Design review of a nanobody against a Streptococcus PaaI family thioesterase

The nanobody covers a patch of beta strands and an adjoining loop on a PaaI family thioesterase from Streptococcus. This surface mixes acidic, basic and neutral polar side chains with an exposed tryptophan and leucine. All structures and binding outcomes described here come from computation, and none has been measured in a laboratory.

Target sequence: MKDLKLTQIVAFDNAIIEEVGEGHVLVSTVVGQQSLNIYGHAHGGYLFTLCDEVSGLTAMTVGCDTVTIQSNINYLKAAKVGQKLWIQSNMLHNGRTTKVIEVTIKNEGANLLVKGTFTMFVTGLRDSKEDEV

Starting nanobody sequence: QVQLVESGGGLVQAGGSLRLSCTASGRTDGIFLQAWFRQAPGKEREFLATVLHRTGNTYYMDSVKGRFTISRDKGKNTVYLQMDSLKPEDTAVYYCTAWDWETDGDNYWGQGTQVTVSS

Predicted complex (target, then binder):
């Protein structure tokens, strides 16, 4: 019987919020050795985690705390260790109770690596004191 | 719609310098990132440098750090690539690109400008 082992994943050790707008977020990161699957490519869960975090940040730009209730993701091209990734979001629907956010990951060559859609459920509003000024 | 027009390419001797320009026109308010790429004959398109609009932060491919400098003139809607210490292997068509907050998968690209470095 072979020994099975869980992969350890680090997702946010070097991620940077690069640009922010209303309904938009850009994050960059470099794929690290601790973000790889057993085949030496960026782990699908690592890429998903980047997209999910950016979706949550995007909801915050319109004043909402949220949780993810649904997502669809397509892994279109592999990402490799040392590659710089650009994670970009766009809010497609800004409803009172739900937000729909599209997220993409591109590499430095502008190749689309991942495309996903995240449905966020509003759990609360952010502190309005930060928004009054 | 955004239109990007590159200029400043040409013939230069090895060790020389060129400054490329990329002027954006149209609906430019949604642009958050501009970058330079190049493509030599028979090779894949290669990233060179990025500048972010809001922060002004820049990023470079390792092989061009110290030789190439990206900069932006907000008043002219123009991004520059200063290229110093040019080598024959820098010969390529140089493209600028602009990324808009829309995520339909497409970026805006210019038509390119030829840079030829002779020995």
């Amino acid at each position: 019987m072979k020994d099975l082992k869980l992969t350890q994943i680090v997702a946010f050790d070097n991620a940077i919020i690069e640009e922010v707008g209303e309904g938009h977020v850009l994050v960059s990161t470099v794929v690290g050795q601790q973000s790889l699957n057993i085949y030496g490519h960026a782990h699908g869960g690592y890429l998903f985690t980047l997209c999910d975090e950016v979706s949550g940040l995007t909801a915050m730009t319109v004043g909402c705390d949220t949780v993810t209730i649904q997502s669809n993701i397509n892994y279109l091209k592999a990402a490799k260790v040392g590659q710089k990734l650009w994670i970009q979001s766009n809010m497609l629907h800004n409803g009172r109770t739900t937000k729909v956010i599209e997220v993409t990951i591109k590499n430095e060559g502008a190749n689309l690596l991942v495309k996903g859609t995240f449905t966020m459920f509003v759990t609360g509003l952010r502190d309005s004191k930060e928004d009054e000024v | 719609q955004v239109q990007l027009v590159e200029s400043g390419g040409g013939l230069v001797q090895a060790g020389g310098s060129l400054r490329l320009s990329c002027t954006a026109s149209g609906r430019t308010d949604g642009i958050f990132l501009q970058a330079w790429f190049r493509q030599a004959p028979g090779k894949e398109r290669e990233f060179l440098a990025t500048v972010l609009h809001r922060t002004g932060n820049t990023y470079y491919m390792d092989s061009v750090k110290g030789r190439f400098t990206i900069s932006r003139d907000k008043g002219k809607n123009t991004v520059y690539l200063q290229m110093d210490s040019l080598k024959p292997e820098d010969t390529a068509v140089y493209y600028c690109t602009a990324w808009d907050w829309e995520t339909d998968g497409d970026n805006y690209w210019g038509q390119g400008t030829q840079v030829t470095v002779s020995s």

Numbering runs sequentially along each chain and follows no antibody scheme. Target residues are always labelled as such, and all others belong to the nanobody, whose binding loops are CDR1, CDR2 and CDR3. Each variant is built from and compared with the best design so far, initially the starting sequence.

The first variant combines p.Arg54Lys in CDR2 with p.Thr103Pro and p.Asn107Pro in CDR3. Arg54 hydrogen-bonds through its backbone to target Glu19 and also bonds to the backbone of target Val20. Thr103 grazes target Gln88 and Glu102, and Asn107 hydrogen-bonds to target Lys106. Judged against the starting design, the variant's predicted hold on the target is looser. No reliable binding geometry emerges. Proline cannot reproduce asparagine's side-chain hydrogen bonding, which may matter, but the three effects cannot be separated.

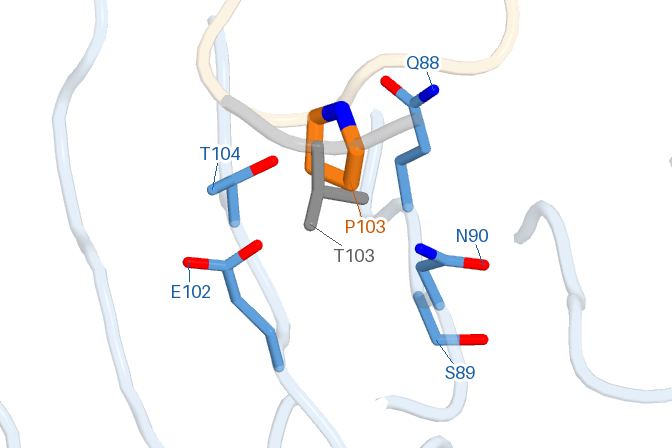
The p.Thr103Pro site is shown near target Gln88, Asn90 and Glu102, with the old side chain gray, the new one orange and target residues blue. Here and below, any dashes link polar atoms that lie close in one sampled model; the text counts only contacts that most of the models share.

The second variant pairs p.Leu52Tyr with p.Trp101Ala. Leu52 in CDR2 rests against target Glu18, Glu19 and Trp86. Trp101 in CDR3 covers target Glu19, His24, Val25 and Leu26, and its backbone bonds to target Gln88. I'd call the pair a heavy loser for predicted binding. The complex is too uncertain to read, though tyrosine may crowd the leucine's site while alanine leaves little side chain to meet the target.

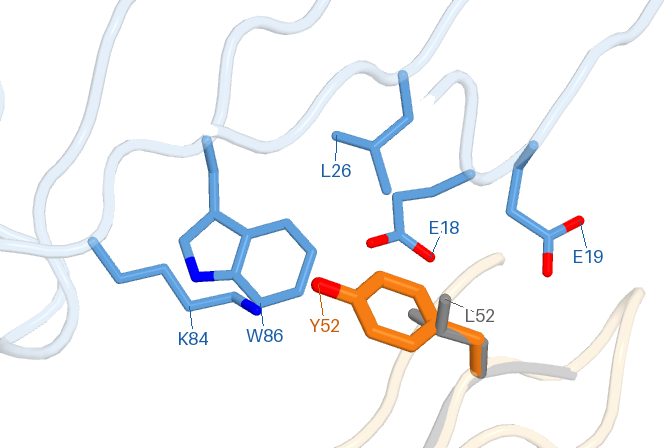
The p.Leu52Tyr site is shown with target Glu18, Glu19 and Trp86.

Next come p.Phe32Trp, p.Asn57His and p.Asp100Trp, one in each loop. Phe32 lies against target Leu26 and Gln88, Asn57 just reaches target Glu18, and the Asp100 backbone bonds to target Gln88. By prediction, this set likely disfavors complex formation, and strongly. The new contacts are unresolved, but two added tryptophans near the same target glutamine may be too bulky.

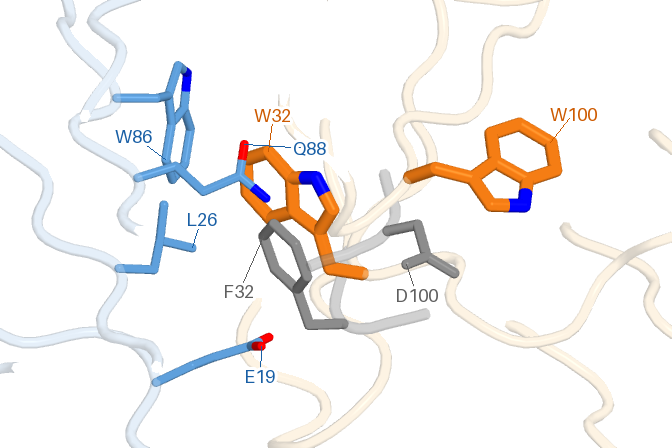
The p.Phe32Trp and p.Asp100Trp sites appear beside target Leu26, Trp86 and Gln88.

Within CDR2, p.Thr50Leu and p.Tyr59Gln replace two residues that touch target Trp86. Tyr59 also lies against target Glu18 and Lys84, hydrogen-bonding to the glutamate. The way I see it, the pair is a large loss for predicted binding. The model finds no dependable placement. Glutamine can form hydrogen bonds, but it lacks the flat ring that probably suits the target tryptophan.

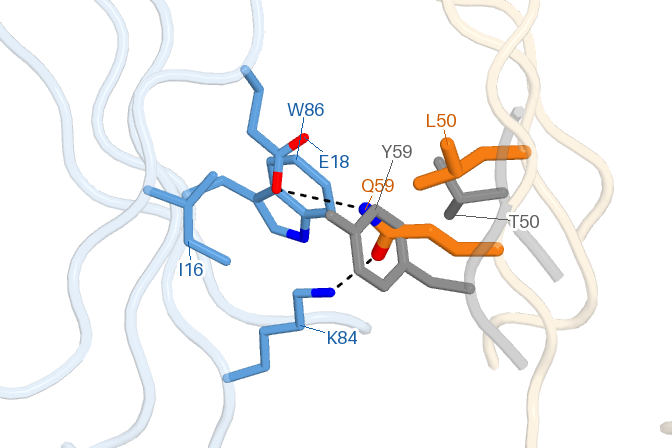
The p.Tyr59Gln and p.Thr50Leu sites appear with target Glu18, Lys84 and Trp86.

The same two neighbors of target Trp86 change through p.Thr50Asp and p.Tyr59Arg, joined by p.Asp104Glu at a CDR3 residue that skims target Glu102 and Lys115. Judged against the best design so far, this variant's computed hold is far looser. Its contacts cannot be assigned. Placing two charges beside a tryptophan may cost more in lost hydration than any new pairing returns.

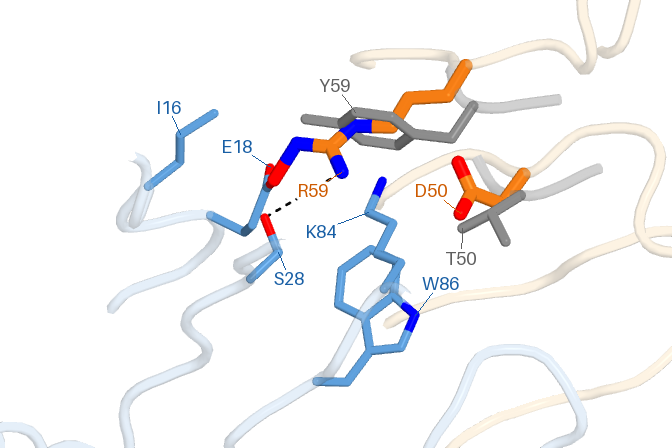
Target Glu18, Lys84 and Trp86 are drawn around p.Tyr59Arg and p.Thr50Asp.

In CDR3, p.Trp101Arg replaces the ring system spanning target Glu19 and His24 through Leu26, while p.Thr103Pro replaces a glancing contact with target Gln88 and Glu102. I'd call this combination a loser by a wide margin for modelled binding. No trustworthy arrangement results. A flexible, charged arginine may be a poor match for this partly nonpolar patch.

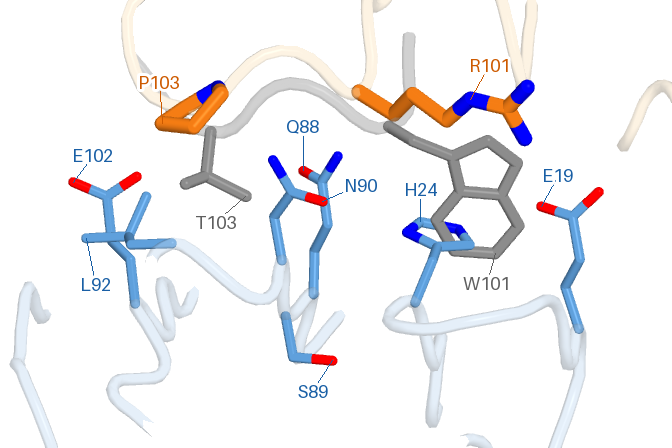
The p.Trp101Arg and p.Thr103Pro sites are shown with target Glu19, His24, Gln88 and Asn90.

Another variant carries p.Leu33Met and p.Asn107Phe. Leu33 in CDR1 leans on target Trp86, and Asn107 bonds to target Lys106. The calculation suggests that the pair strongly disfavors complex formation. The geometry is uncertain, but phenylalanine cannot supply a side-chain hydrogen bond, and methionine may fit the tryptophan less snugly than branched leucine.

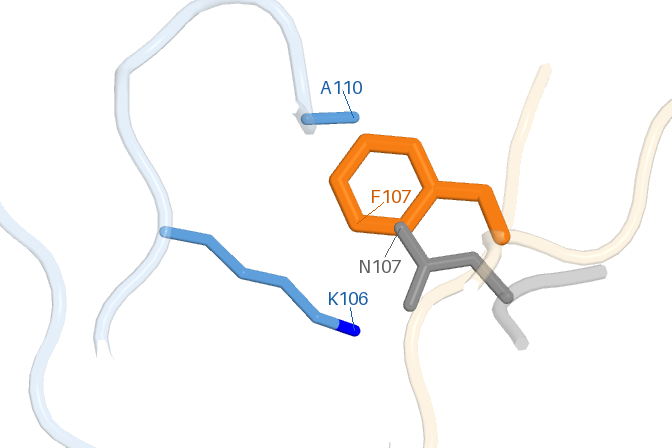
The p.Asn107Phe site appears beside target Lys106 and Ala110.

The eighth variant brings together p.Thr55Ser, p.Asn57Arg and p.Thr103Pro. The backbone of Thr55 in CDR2 bonds to target Glu19, while Asn57 only brushes target Glu18 and Thr103 brushes target Gln88 and Glu102. The way I see it, this is a gain for predicted binding, and all three mutations carry forward. Ser55 keeps the backbone bond, Arg57 forms a salt bridge with target Glu18, and Pro103 settles against target Leu92. Two marginal positions thus acquire chemically suitable partners, which plausibly explains the gain. Pro103 also appears in two earlier losing variants, so it does not ensure improvement.

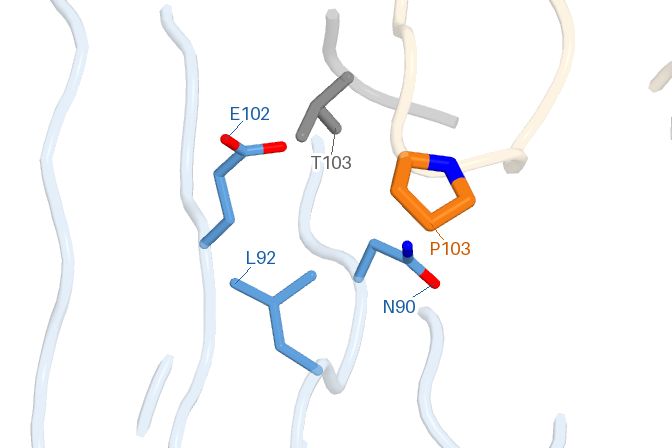
The p.Thr103Pro site is shown with target Asn90, Leu92 and Glu102.

On that background come p.Leu52Phe, p.Arg54Pro and p.Arg57Ser. Leu52 touches target Glu18 and Trp86, Arg54 bonds to target Glu19 and Val20, and Arg57 pairs with target Glu18. Compared with the best design so far, the predicted hold is much looser, with no credible docking to inspect. Serine gives up the charge needed for the salt bridge, proline has no backbone hydrogen to donate, and phenylalanine may be too large. Any of these could contribute.

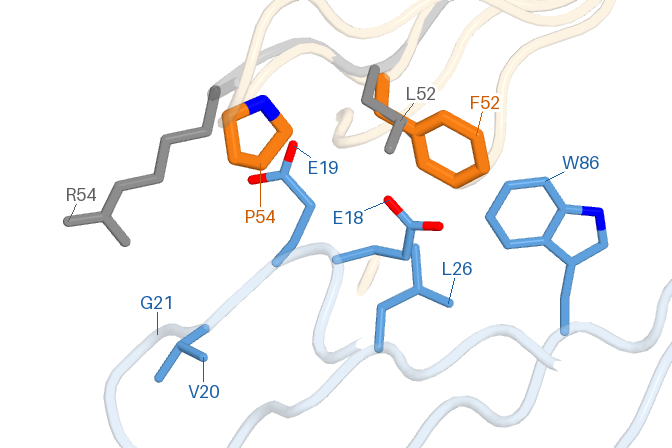
Target Glu18, Glu19, Val20 and Trp86 are drawn with p.Leu52Phe and p.Arg54Pro.

The next set is p.Phe32Trp, p.Leu52Ala and p.Tyr59Leu. Phe32 meets target Leu26 and Gln88, while Leu52 and Tyr59 both contact target Glu18 and Trp86, with Tyr59 also reaching target Lys84. I'd call the set a substantial loser for computed binding. Its placement stays unsettled. Shrinking two neighbors of the target tryptophan probably weakens packing, and leucine lacks the hydroxyl that tyrosine offers to the glutamate.

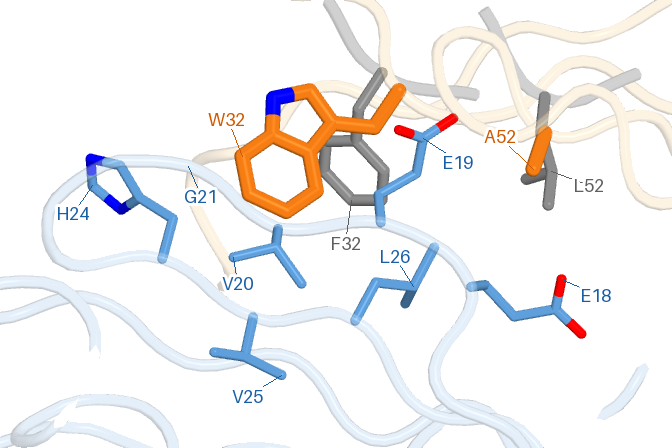
The p.Phe32Trp and p.Leu52Ala sites appear with target Glu18, Glu19, His24 and Leu26.

With p.Arg54Tyr and p.Asp100Lys, two charged residues change. Arg54 lies against target Glu19 and bonds to it and to target Val20, while the Asp100 backbone bonds to target Gln88. As modelled, the pair likely favors complex formation, and both mutations are kept. Tyr54 retains the packing and backbone bond at target Glu19 but loses the bond to target Val20, and Lys100 hardly reaches target Gln88.

Elsewhere in this variant, Trp101 loses contact with target Glu19, and the nanobody's Glu102 gains a backbone bond to target Asn90. Asp104 gains one to target Glu102, although this brings like charges close. The mutated residues' own contacts do not explain the improvement, which may come from a resettling of CDR3.

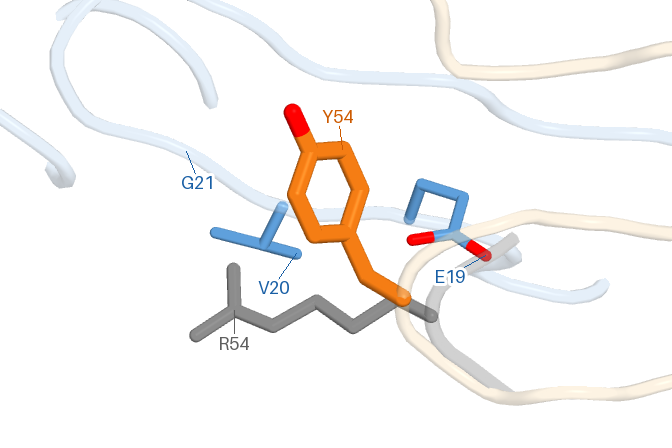
The p.Arg54Tyr site is shown beside target Glu19, Val20 and Gly21.

The twelfth variant has p.Phe32Tyr and p.Leu52Lys. Phe32 sits on target Leu26 and Gln88, and Leu52 on target Glu18, Glu19 and Trp86. As I see it, this is a major loss for expected binding. No firm picture of the interface emerges. Despite the nearby glutamates, position 52 may need nonpolar packing more than positive charge, and the added hydroxyl at position 32 may fit poorly.

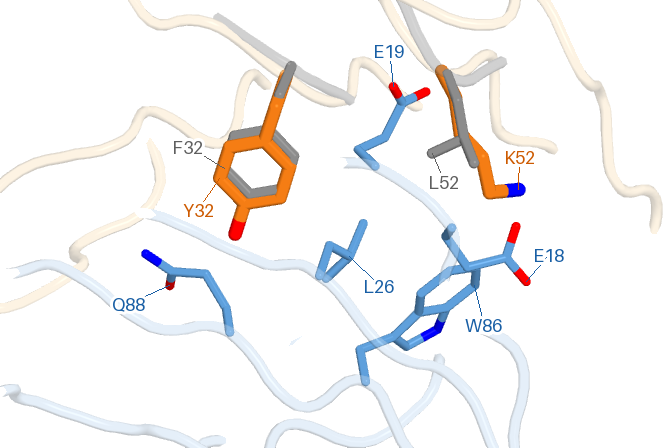
Target Glu18, Glu19, Leu26, Trp86 and Gln88 are drawn with p.Leu52Lys and p.Phe32Tyr.

Next, p.Leu33Tyr accompanies p.Arg57Ser. Leu33 contacts target Trp86, while Arg57 makes its salt bridge with target Glu18 and here also bonds to the backbone of target Ile17. Judged against the best design so far, the modelled hold is far looser. The new contacts are unknown, but serine is probably too short to replace either arginine interaction, and tyrosine may crowd the tryptophan.

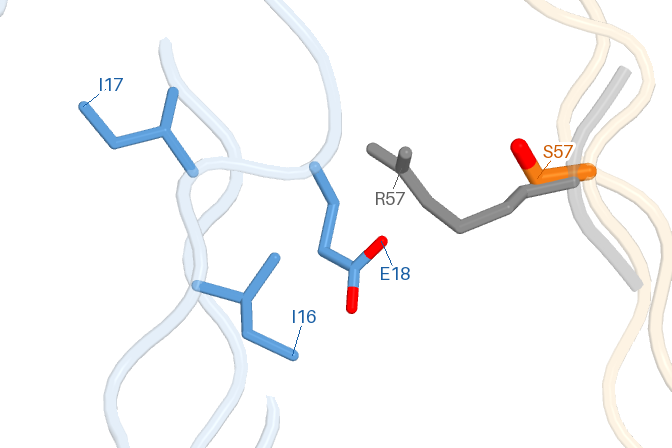
The p.Arg57Ser site appears with target Ile16, Ile17 and Glu18.

Another variant combines the reversion p.Tyr54Arg with p.Trp101Arg and p.Asp104Ser. Tyr54 engages target Glu19, and Trp101 covers target His24, Val25, Leu26 and Gln88. Asp104 has a backbone bond to target Glu102 and a salt bridge with target Lys115. I'd call the trio a heavy loser for predicted binding. Both arginines form salt bridges with target Glu19, but Arg101 keeps only target His24 of the old packing partners, and Ser104 makes no lasting contact. Leu52 loses its packing and Ser55 its backbone bond at target Glu19, while Pro103 leaves target Leu92. Two charges sharing one glutamate apparently cannot repay those losses.

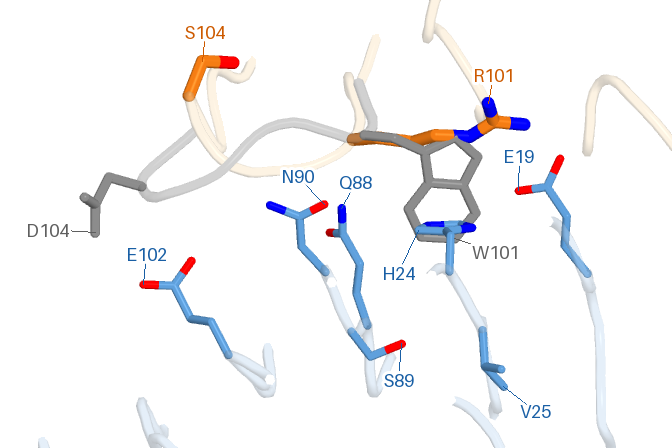
The p.Trp101Arg and p.Asp104Ser sites are shown with target Glu19, His24, Gln88 and Glu102.

Two CDR2 tyrosines change in p.Tyr54Asn and p.Tyr59Lys. Tyr54 rests on target Glu19, while Tyr59 bonds to target Glu18 and lies against it and target Trp86. The pair is predicted to disfavor complex formation strongly. Asn54 keeps the contacts with target Glu19 and adds a hydrogen bond. Lys59 forms a salt bridge with target Glu18, but it leaves target Trp86 and sits against the likewise positive target Lys84. Lost aromatic packing and charge repulsion probably outweigh the new polar bonds.

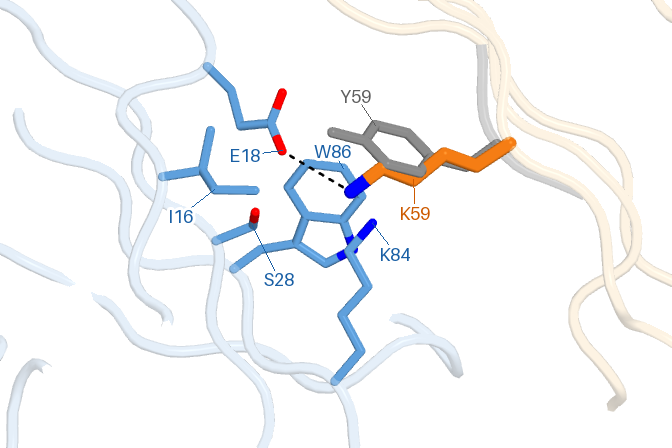
Target Glu18, Lys84 and Trp86 are drawn around p.Tyr59Lys.

The mutations p.Phe32Ile and p.Trp101Thr replace two aromatic residues that both touch target Leu26 and Gln88, with Trp101 also covering target His24 and Val25. The way I see it, the pair is a gain for computed binding, and both carry forward. Ile32 contacts target Gln88, and Thr101 contacts target Gln88 and Asn90. Leu52 now reaches target Leu26, Tyr54 reaches target His24, and Ser55 nestles against target Glu19. In exchange, Phe37 loses target Glu108, Trp99 loses target Ala110, and the nanobody's Glu102 loses its backbone bond to target Asn90. The smaller branched residues may let CDR2 take over the vacated surface while keeping useful contacts of their own, though neither can be credited alone.

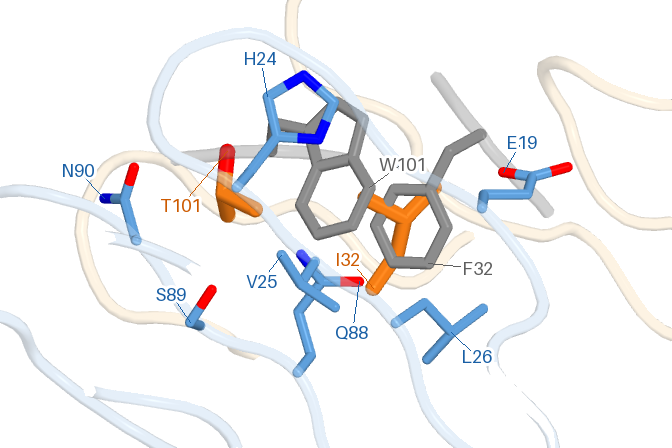
The p.Trp101Thr and p.Phe32Ile sites appear with target His24, Leu26, Gln88 and Asn90.

The seventeenth variant pairs p.Leu52Ala with p.Glu102Gly. Leu52 touches target Glu18, Glu19, Leu26 and Trp86, and Glu102 in CDR3 hydrogen-bonds to target Asn90. Against the best design so far, the predicted hold is far looser. Ala52 retains only target Glu19, and Gly102 scarcely meets the target. Tyr54 loses target His24, and Ser55 loses packing and a hydrogen bond at target Glu19. New contacts from Ile32 to target Leu26, Thr50 to target Trp86 and the His53 backbone to target Glu19 seem insufficient to replace what the two side chains provide.

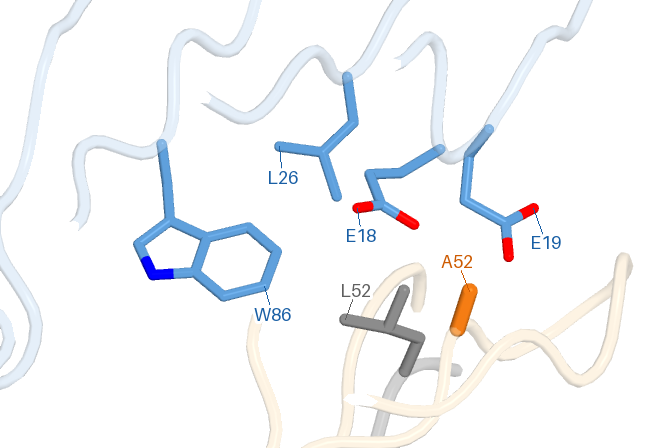
The p.Leu52Ala site is shown with target Glu18, Glu19, Leu26 and Trp86.

The best design overall is the sixteenth variant, which carries p.Phe32Ile, p.Arg54Tyr, p.Thr55Ser, p.Asn57Arg, p.Asp100Lys, p.Trp101Thr and p.Thr103Pro. Its predicted binding is far better than that of the start, and its interface is modelled with confidence.

Final nanobody sequence: QVQLVESGGGLVQAGGSLRLSCTASGRTDGIILQAWFRQAPGKEREFLATVLHYSGRTYYMDSVKGRFTISRDKGKNTVYLQMDSLKPEDTAVYYCTAWKTEPDGDNYWGQGTQVTVSS

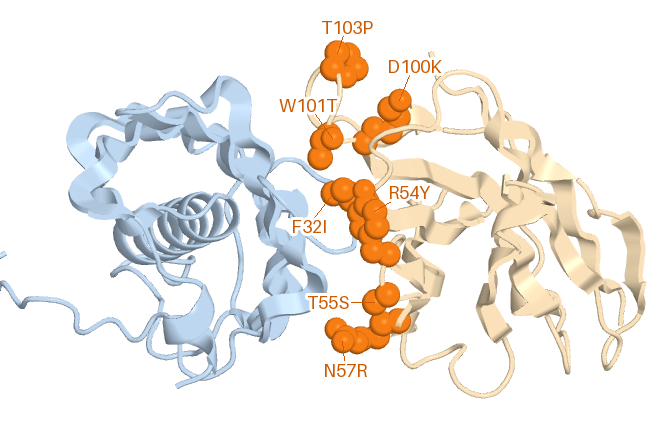
The whole final complex is shown with the target pale blue, the nanobody pale orange and side chains that differ from the start as orange spheres.

The predictions favor a binder that surrounds target Trp86 with nonpolar and aromatic side chains, here Leu33, Leu52, Tyr59 and Trp99. Every variant that replaces one of the first three fares far worse, although always alongside other mutations, and Trp99 is never varied. Along the acidic stretch, the favored arrangement gives target Glu18 a salt bridge from Arg57 and a hydrogen bond from Tyr59, while Tyr54 and Ser55 hold target Glu19 through packing and backbone bonds.

Near target Gln88 and Asn90, the predictions favor compact branched residues at positions 32 and 101 as a pair. The final model also has hydrogen bonds from the nanobody's Glu102 to target Asn90, from Asp104 to target Lys115, and from Gly105 and Asn107 to target Lys106. The unvaried framework aromatics Phe37, Phe47 and Trp109 cover the target loop from Glu108 to Ala110.

The changes to avoid, on the evidence of these combined mutations, are larger rings at position 32, leucine or aspartate at 50, serine at 57, arginine or alanine at 101, and loss of the polar side chain at 107. Above all, the predictions favor keeping the packing intact: positive charge near the target's glutamates accompanies a gain where it replaces a marginal contact, and large losses where it replaces a well-packed leucine or aromatic ring.